The binder covers a patch of helices rich in glutamate and lysine, along with a neighbouring loop, on the putative damage-inducible protein DinB from Cyclobacteriaceae. All structures and binding effects described here are computed, and none is measured.

Target: MKTLIELWKEGRTRLTNQLASIKTEDLTKKLGESPNSAGFLIRHIAEVELLFAKNVFGNMGAKVDAQTLKAGKDTGEWTDLESLKSIIEEAGIQLEKAIESQEDWDAVIETKEFGKKTKAESLGRITTHTAYHAGQLAIVLKYGV

Starting antibody Fv: VH: EVKLEESGGGLVQPGGSMKLSCAASGFDPNHGYIDWVRQSPEKGLEWVAEINLFKPSGAIHYAESVKGRFTVSRDDSKSSVYLQMNSLRAEDTGIYYCSGYALDYWGQGTLVTVSA VL: QVVLTQSPGIMSASPGEKVTITCSASSSKSFVYWFQQKPGTSPKLWIYSTSTLESGVPARFRGSGSGTSYSLTISRMEAEDAATYYCQQLSKYQKTFGGGTKLEIK

Folding the sequences together gives this model.
């Protein structure tokens, strides 16, 4: 079990290693015609991590208003750096607490959003989701306008 | 509907013991936490303890001020969580709440008075 | 242990005034929660994740802050807003409340 949480933490560094260098003016950057700004990507990562903490791993204290998922698109409002860093750090705390509370990683969970998966598969899904969007974020920050 | 009801409060002498109950209905223990929070006029709200109900051996965490004196327990057959308070002191006087889903739902509270 | 210091301890405001309640943390934190409590009732979660209003909270409320400084603001005081407000910080396994701010209507 400690091995699984350490793998998740390592995957999350793909996101957290970028945060210190992000400036407020970076948050509106987009790459080409992609609709997803840097600020949207940060917010979206946090929302999905909180949803996994709550709905997949049972941390009912992980409250989230999943605005990026409800909108289905970047509405242009994700421009407050301190708020984005705040929710990203809360998401990490709540998800870590939820992961540490798990005992049977082979147990199957079913949700409307993610279907039928084992807890281990769900951990892989959220680890890769964060890293995938963190990769998008890195490219947007470097090459976006 | 989630509903939490505290009971078991009353008057107790310093050094005494008391056990509080938190009856939870509509609450999913497999996806939840129960916290004990107390309130006094001098200190306001003060967090006391948390139990993770998800696993049978769920982790329990205590505020430093009550460690070693207070013990949280659960009885899933009665959908209840308990706070056993030992070696009570005057500063433990207050209204004790149980709260669910990490302080999102609150009971009405039960008064504990520690006085000679 | 983290200490949360609320300021002021007690204040009064007239209807329509802007109200600001502050919460200072003894060390840098990422977020706080706010609770409202009226006399004779249990606390209610009011603002979570620093700035997100709980369902049913009037839009005149706003939460903000970062690091060691957080605030709850009411843009225009109303009589029903008179209550005690508590900030709260959590780490993975510990929770801490501020001392509270009693807000009274003039």
């Amino acid at each position: 079990m400690k091995t699984l949480i350490e793998l998740w933490k390592e995957g999350r560094t793909r996101l957290t290693n970028q945060l210190a260098s992000i400036k407020t003016e970076d948050l509106t950057k987009k790459l080409g015609e992609s609709p997803n700004s840097a600020g949207f990507l940060i917010r979206h990562i946090a929302e999905v991590e909180l949803l996994f903490a709550k709905n997949v791993f049972g941390n009912m204290g992980a409250k989230v208003d999943a605005q990026t998922l409800k909108a289905g698109k970047d509405t242009g409002e994700w421009t407050d750096l301190e708020s984005l860093k705040s929710i990203i750090e809360e998401a990490g705390i709540q998800l870590e607490k939820a992961i540490e509370s798990q005992e049977d990683w082979d147990a199957v969970i079913e949700t409307k959003e993610f279907g039928k998966k084992t807890k281990a598969e769900s951990l892989g899904r959220i680890t890769t989701h964060t890293a995938y969007h963190a990769g998008q974020l890195a490219i947007v920050l470097k090459y976006g306008v | 509907e989630v509903k939490l009801e505290e009971s078991g409060g009353g008057l107790v002498q310093p050094g005494g013991s008391m056990k509080l109950s938190c009856a939870a209905s509509g609450f999913d223990p497999n996806h939840g936490y129960i916290d004990w929070v107390r309130q006094s006029p001098e200190k306001g709200l003060e967090w006391v303890a948390e139990i993770n109900l998800f696993k049978p051996s769920g982790a329990i965490h205590y505020a430093e001020s009550v460690k070693g004196r207070f013990t949280v327990s659960r009885d899933d057959s009665k959908s209840s969580v308990y706070l056993q308070m030992n070696s009570l002191r005057a500063e433990d006087t207050g209204i004790y709440y149980c709260s669910g889903y990490a302080l999102d739902y609150w009971g009405q509270g039960t008064l504990v008075t520690v006085s000679a | 242990q983290v200490v949360l210091t609320q300021s002021p301890g007690i204040m009064s405001a007239s209807p329509g005034e802007k109200v600001t309640i502050t919460c200072s943390a003894s060390s840098s934190k990422s977020f706080v929660y706010w609770f409202q409590q009226k006399p004779g009732t249990s606390p209610k979660l009011w603002i979570y994740s620093t700035s997100t209003l709980e369902s049913g909270v009037p839009a005149r409320f706003r939460g903000s802050g970062s690091g060691t400084s957080y605030s709850l603001t009411i843009s225009r005081m109303e009589a029903e807003d008179a209550a005690t407000y508590y900030c709260q910080q959590l780490s993975k396994y510990q929770k801490t409340f501020g001392g509270g701010t009693k807000l009274e209507i003039k």

Binder residues are marked heavy or light and numbered sequentially along each chain. The parent sequence is the best design so far.

Problem. A mutant has tyrosine in place of heavy Asn52, which grazes target Ser101, and glutamine in place of light Ser30, which hydrogen-bonds to target Ser86 and Glu89. Is it predicted to bind more strongly or more weakly than the parent sequence?

Solution. More weakly. The tyrosine rests against target Lys97 and Ser101, but the glutamine loses serine's hydrogen bonds, which may outweigh the added packing.

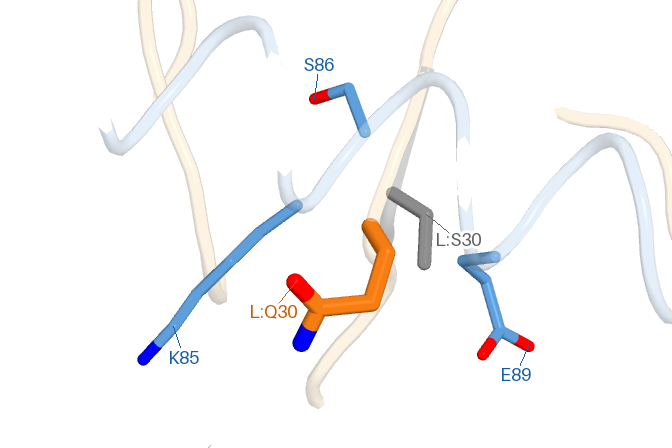
Glutamine (orange) in place of light Ser30 (gray), with target Lys85, Ser86 and Glu89 (blue). Dashes in these pictures mark polar contacts in a single prediction; the discussion ignores those that don't recur across predictions.

Problem. Light Tyr93 hydrogen-bonds to target Glu100, and light Lys95 lies near the like-charged target Lys97. With arginine and tyrosine in their respective places, does mutant or parent rank higher in predicted binding?

Solution. The parent, by far. No reliable pose emerges, so contacts cannot explain why.

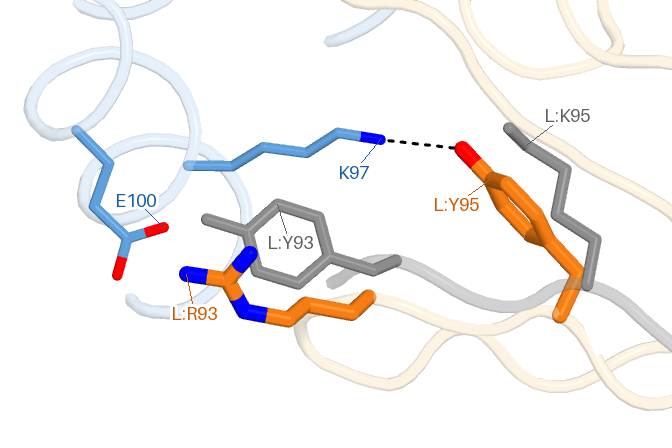
Arginine and tyrosine in place of light Tyr93 and Lys95, with target Lys97 and Glu100.

Problem. Heavy Ser57 hydrogen-bonds to target Glu103, and light Phe31 lies against target Glu90 and Ile93. Would proline in place of the serine and arginine in place of the phenylalanine tighten or loosen the modelled grip?

Solution. Loosen it greatly, leaving the pose uncertain. Losing either the hydroxyl or the aromatic packing could be responsible.

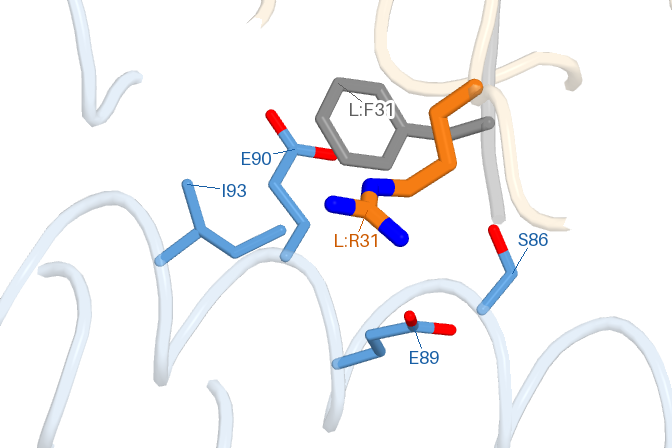
Arginine in place of light Phe31, with target Glu90 and Ile93.

Problem. Arginine in place of light Phe31 now accompanies arginine in place of heavy Lys55, which touches target Ser101 and Glu103. Should we expect a stronger or weaker binder?

Solution. A much weaker one is predicted, without a dependable pose. The shared substitution suggests that target Ile93 prefers a nonpolar neighbour, though neither mutant isolates it.

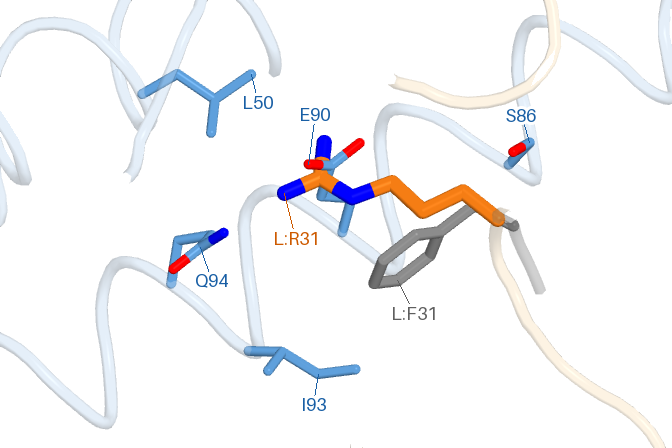
Arginine in place of light Phe31, overlaid on the parent's pose, with target Glu90 and Ile93.

Problem. Take isoleucine in place of heavy Gly32, which brushes target Gly58 and Met60, and lysine in place of light Ser49, which hydrogen-bonds to target Glu90. Does computed binding favor mutant or parent?

Solution. The parent, by a wide margin. The mutant cannot be placed confidently; perhaps these sites lack room for larger side chains.

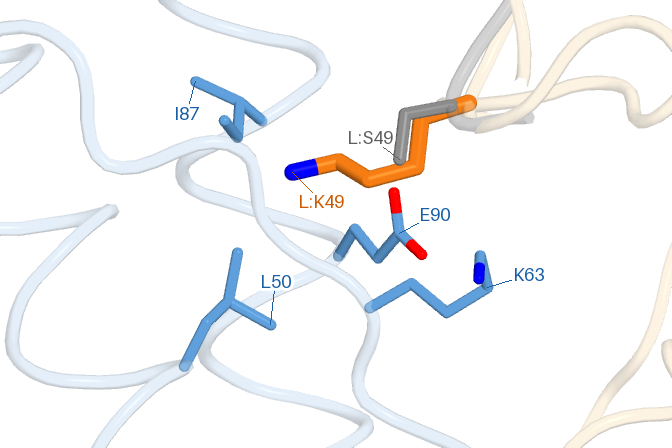
Lysine in place of light Ser49, overlaid on the parent's pose, with target Lys63 and Glu90.

Problem. Light Leu90 skims target Gln94, while light Lys92 forms salt bridges with target Glu96 and Glu100 and a backbone hydrogen bond to target Lys97. Would histidine and arginine in their respective places tighten or loosen the predicted hold?

Solution. Loosen it. Histidine hydrogen-bonds to target Gln94 and arginine keeps the salt bridges, but arginine also loses the backbone bond and approaches target Lys9, possibly adding repulsion.

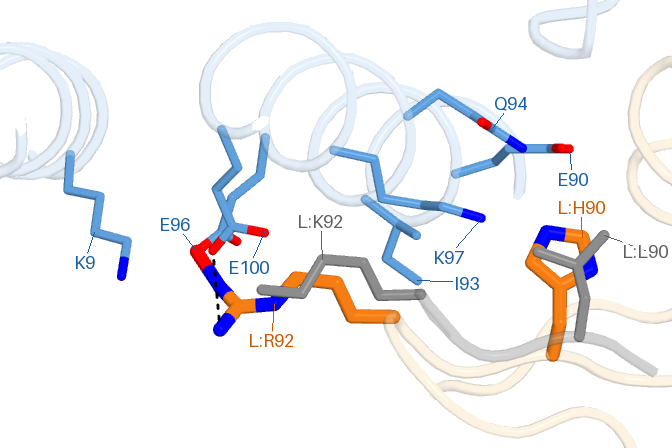
Histidine and arginine in place of light Leu90 and Lys92, with target Lys9, Gln94, Glu96 and Glu100.

Problem. Consider phenylalanine in place of light Tyr33, which hydrogen-bonds to target Glu90, and glutamate in place of light Tyr48, a framework residue against target Lys63. Is predicted binding stronger or weaker?

Solution. Far weaker, with no trustworthy pose. Phenylalanine lacks the bonding hydroxyl, and glutamate's charge may be a poor exchange for a ring against lysine's hydrocarbon stem.

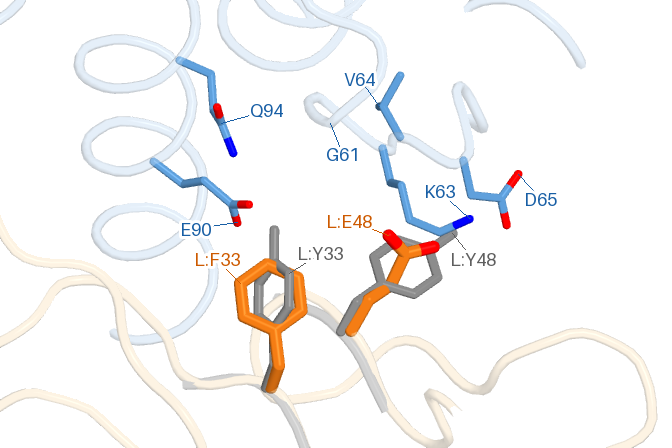
Phenylalanine and glutamate in place of light Tyr33 and Tyr48, overlaid on the parent's pose, with target Lys63 and Glu90.

Problem. A mutant carries arginine in place of heavy Tyr33, which contacts target Asn59 and Lys97, and asparagine in place of light Leu90, beside target Gln94. How does its predicted binding rank against the parent's?

Solution. Far below. The pose is unresolved, though arginine beside target Lys97 could plausibly be repelled.

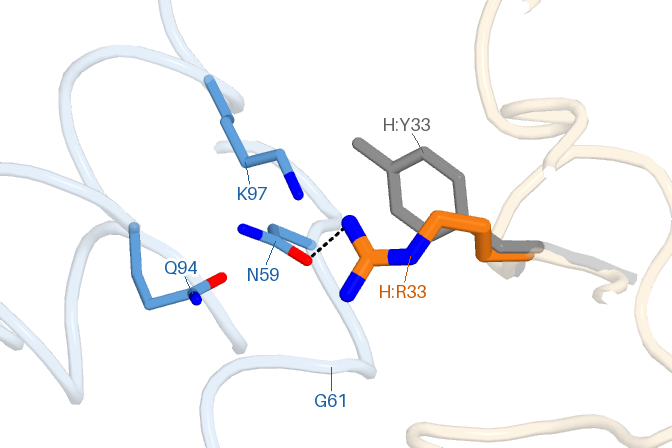
Arginine in place of heavy Tyr33, with target Asn59 and Lys97.

Problem. Heavy His31 rests on target Gly58 and Met60. Would lysine in its place, with phenylalanine in place of heavy Tyr33, tighten or loosen the modelled grip?

Solution. Tighten it, and both substitutions enter the parent sequence. Lysine keeps contact with target Gly58 and phenylalanine with target Lys97, while heavy Phe54 picks up target Asn59. These contacts do not clearly explain the gain.

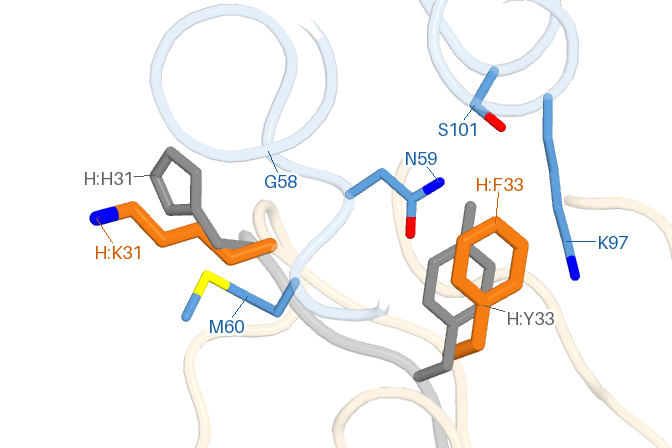
Lysine and phenylalanine in place of heavy His31 and Tyr33, with target Gly58, Asn59 and Lys97.

Problem. Put leucine in place of light Ser30, bonded to target Ser86 and Glu89, and histidine in place of light Tyr48, against target Lys63. Is a stronger or weaker binder predicted?

Solution. A much weaker one. Histidine still meets target Lys63, but leucine loses target Glu89. Light Phe31 also leaves target Ile93 and light Ser49 loses its bond to target Glu90, suggesting that the disturbance spreads.

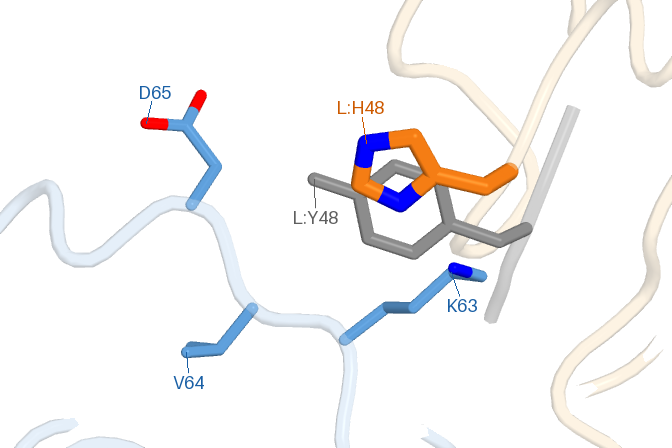
Histidine in place of light Tyr48, with target Lys63, Val64 and Asp65.

Problem. Now take glutamine in place of light Tyr48, against target Lys63, and tyrosine in place of the salt-bridging light Lys92. Which should bind more strongly, mutant or parent?

Solution. The parent, by a large predicted margin. Glutamine retains the contact and tyrosine lies against target Ile93 and Glu96, but losing the salt bridges is probably costly.

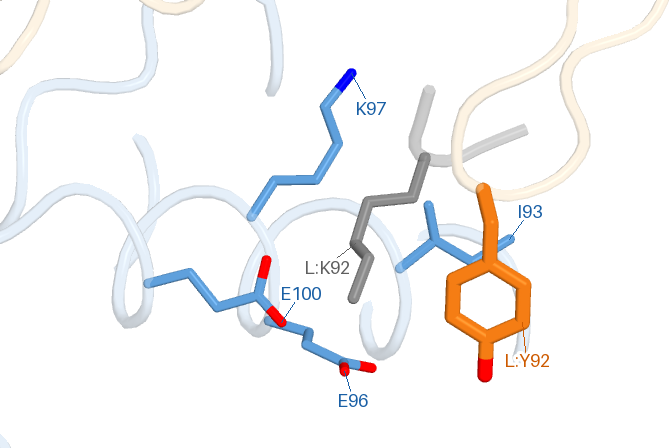
Tyrosine in place of light Lys92, with target Ile93, Glu96 and Glu100.

Problem. Heavy Phe54 touches target Gly58, Asn59 and Ser101; heavy Leu103 has no lasting target contact. Would tyrosine in place of each tighten or loosen the computed hold?

Solution. Tighten it, and both are carried forward. The pose shifts: heavy Tyr54 covers target Gly58 and Met60, heavy Phe33 moves to target Met60 and Gly61, and heavy Asn52 hydrogen-bonds to the target Gly58 backbone. A better fit to this loop may explain the gain, though heavy Tyr103, still without steady contact, could help indirectly.

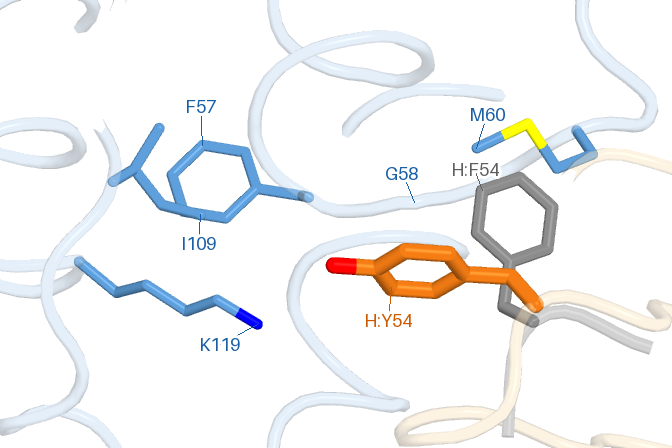
Tyrosine in place of heavy Phe54, with the old binder overlaid on the new pose beside target Gly58 and Met60.

Problem. With serine in place of that hydrogen-bonding heavy Asn52 and glycine in place of the salt-bridging light Lys92, is predicted binding stronger or weaker?

Solution. Far weaker, and no convincing pose appears. Glycine cannot form salt bridges, and serine may be too short to reach the target backbone.

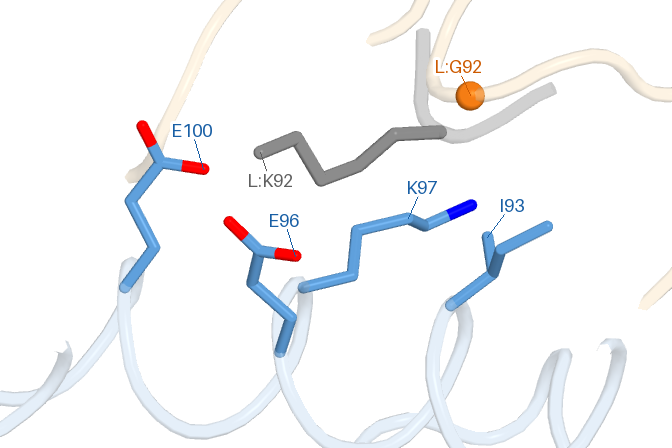
Glycine in place of light Lys92, with target Glu96 and Glu100.

Problem. Heavy Lys31 and Tyr101 now only graze target Met60 and Lys63, respectively. With arginine in place of the first and leucine in place of the second, which ranks higher, mutant or parent?

Solution. Neither; predicted binding looks equivalent, so the parent stays. Arginine touches target Met60 and hydrogen-bonds to target Asn55, but repulsion from target Lys54 may offset this. Leucine's contact remains marginal.

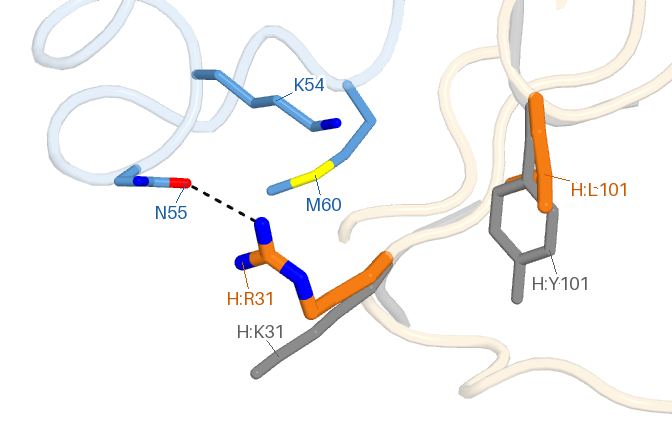
Arginine and leucine in place of heavy Lys31 and Tyr101, with target Lys54, Asn55 and Met60.

Problem. Would glutamine in place of light Lys29, which brushes target Glu89, and histidine in place of light Lys92, paired with target Glu96 and Glu100, tighten or loosen the predicted grip?

Solution. Loosen it. Glutamine makes no steady contact, histidine merely skims target Lys97, and heavy Glu50 no longer pairs with that lysine. Lost salt bridges are the likely cause.

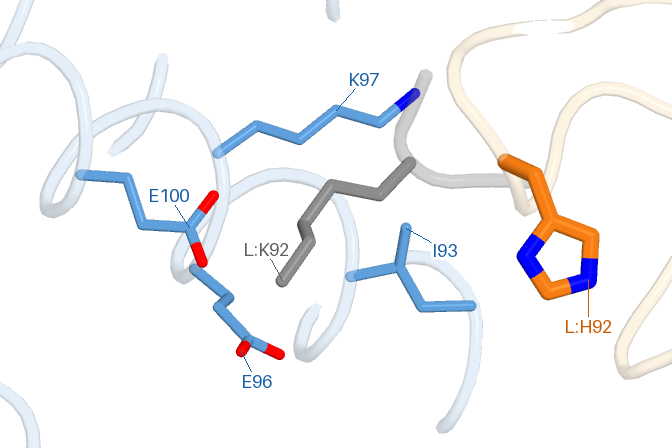
Histidine in place of light Lys92, with target Glu96, Lys97 and Glu100.

The best design carries heavy Lys31, Phe33, Tyr54 and Tyr103. It has a confidently modelled interface and is predicted to bind far better than the start.

Final sequence: VH: EVKLEESGGGLVQPGGSMKLSCAASGFDPNKGFIDWVRQSPEKGLEWVAEINLYKPSGAIHYAESVKGRFTVSRDDSKSSVYLQMNSLRAEDTGIYYCSGYAYDYWGQGTLVTVSA VL: QVVLTQSPGIMSASPGEKVTITCSASSSKSFVYWFQQKPGTSPKLWIYSTSTLESGVPARFRGSGSGTSYSLTISRMEAEDAATYYCQQLSKYQKTFGGGTKLEIK

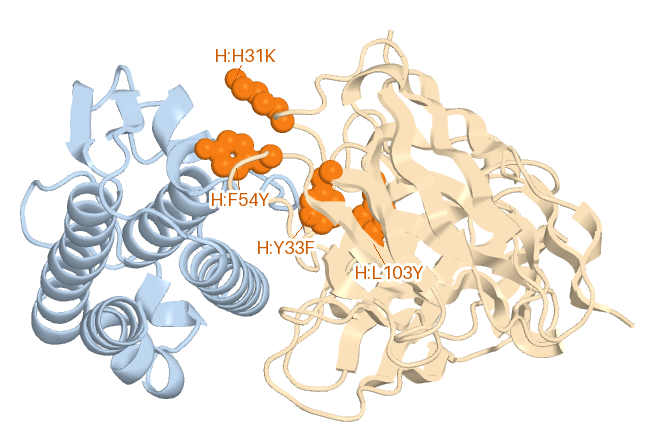
The final complex, with the target pale blue, the binder pale orange and substituted side chains as orange spheres.

The predictions favor uncharged aromatics at heavy 33 and 54 and asparagine at heavy 52 against the target loop around Met60. Along the helices, they favor light Lys92 pairing with target Glu96 and Glu100, light Phe31 on target Ile93, and hydroxyls at light 33 and 49 for target Glu90. Target Lys63 is met by the ring of light Tyr48 and the acids heavy Asp104 and light Glu54, while heavy Glu50 pairs with target Lys97.

Because substitutions come in pairs, individual preferences remain inferences. Still, the predictions discourage replacing light Ser30, Phe31, Tyr48 or Lys92, and trading an existing ring or hydrogen bond for a charge merely because the opposite charge lies nearby.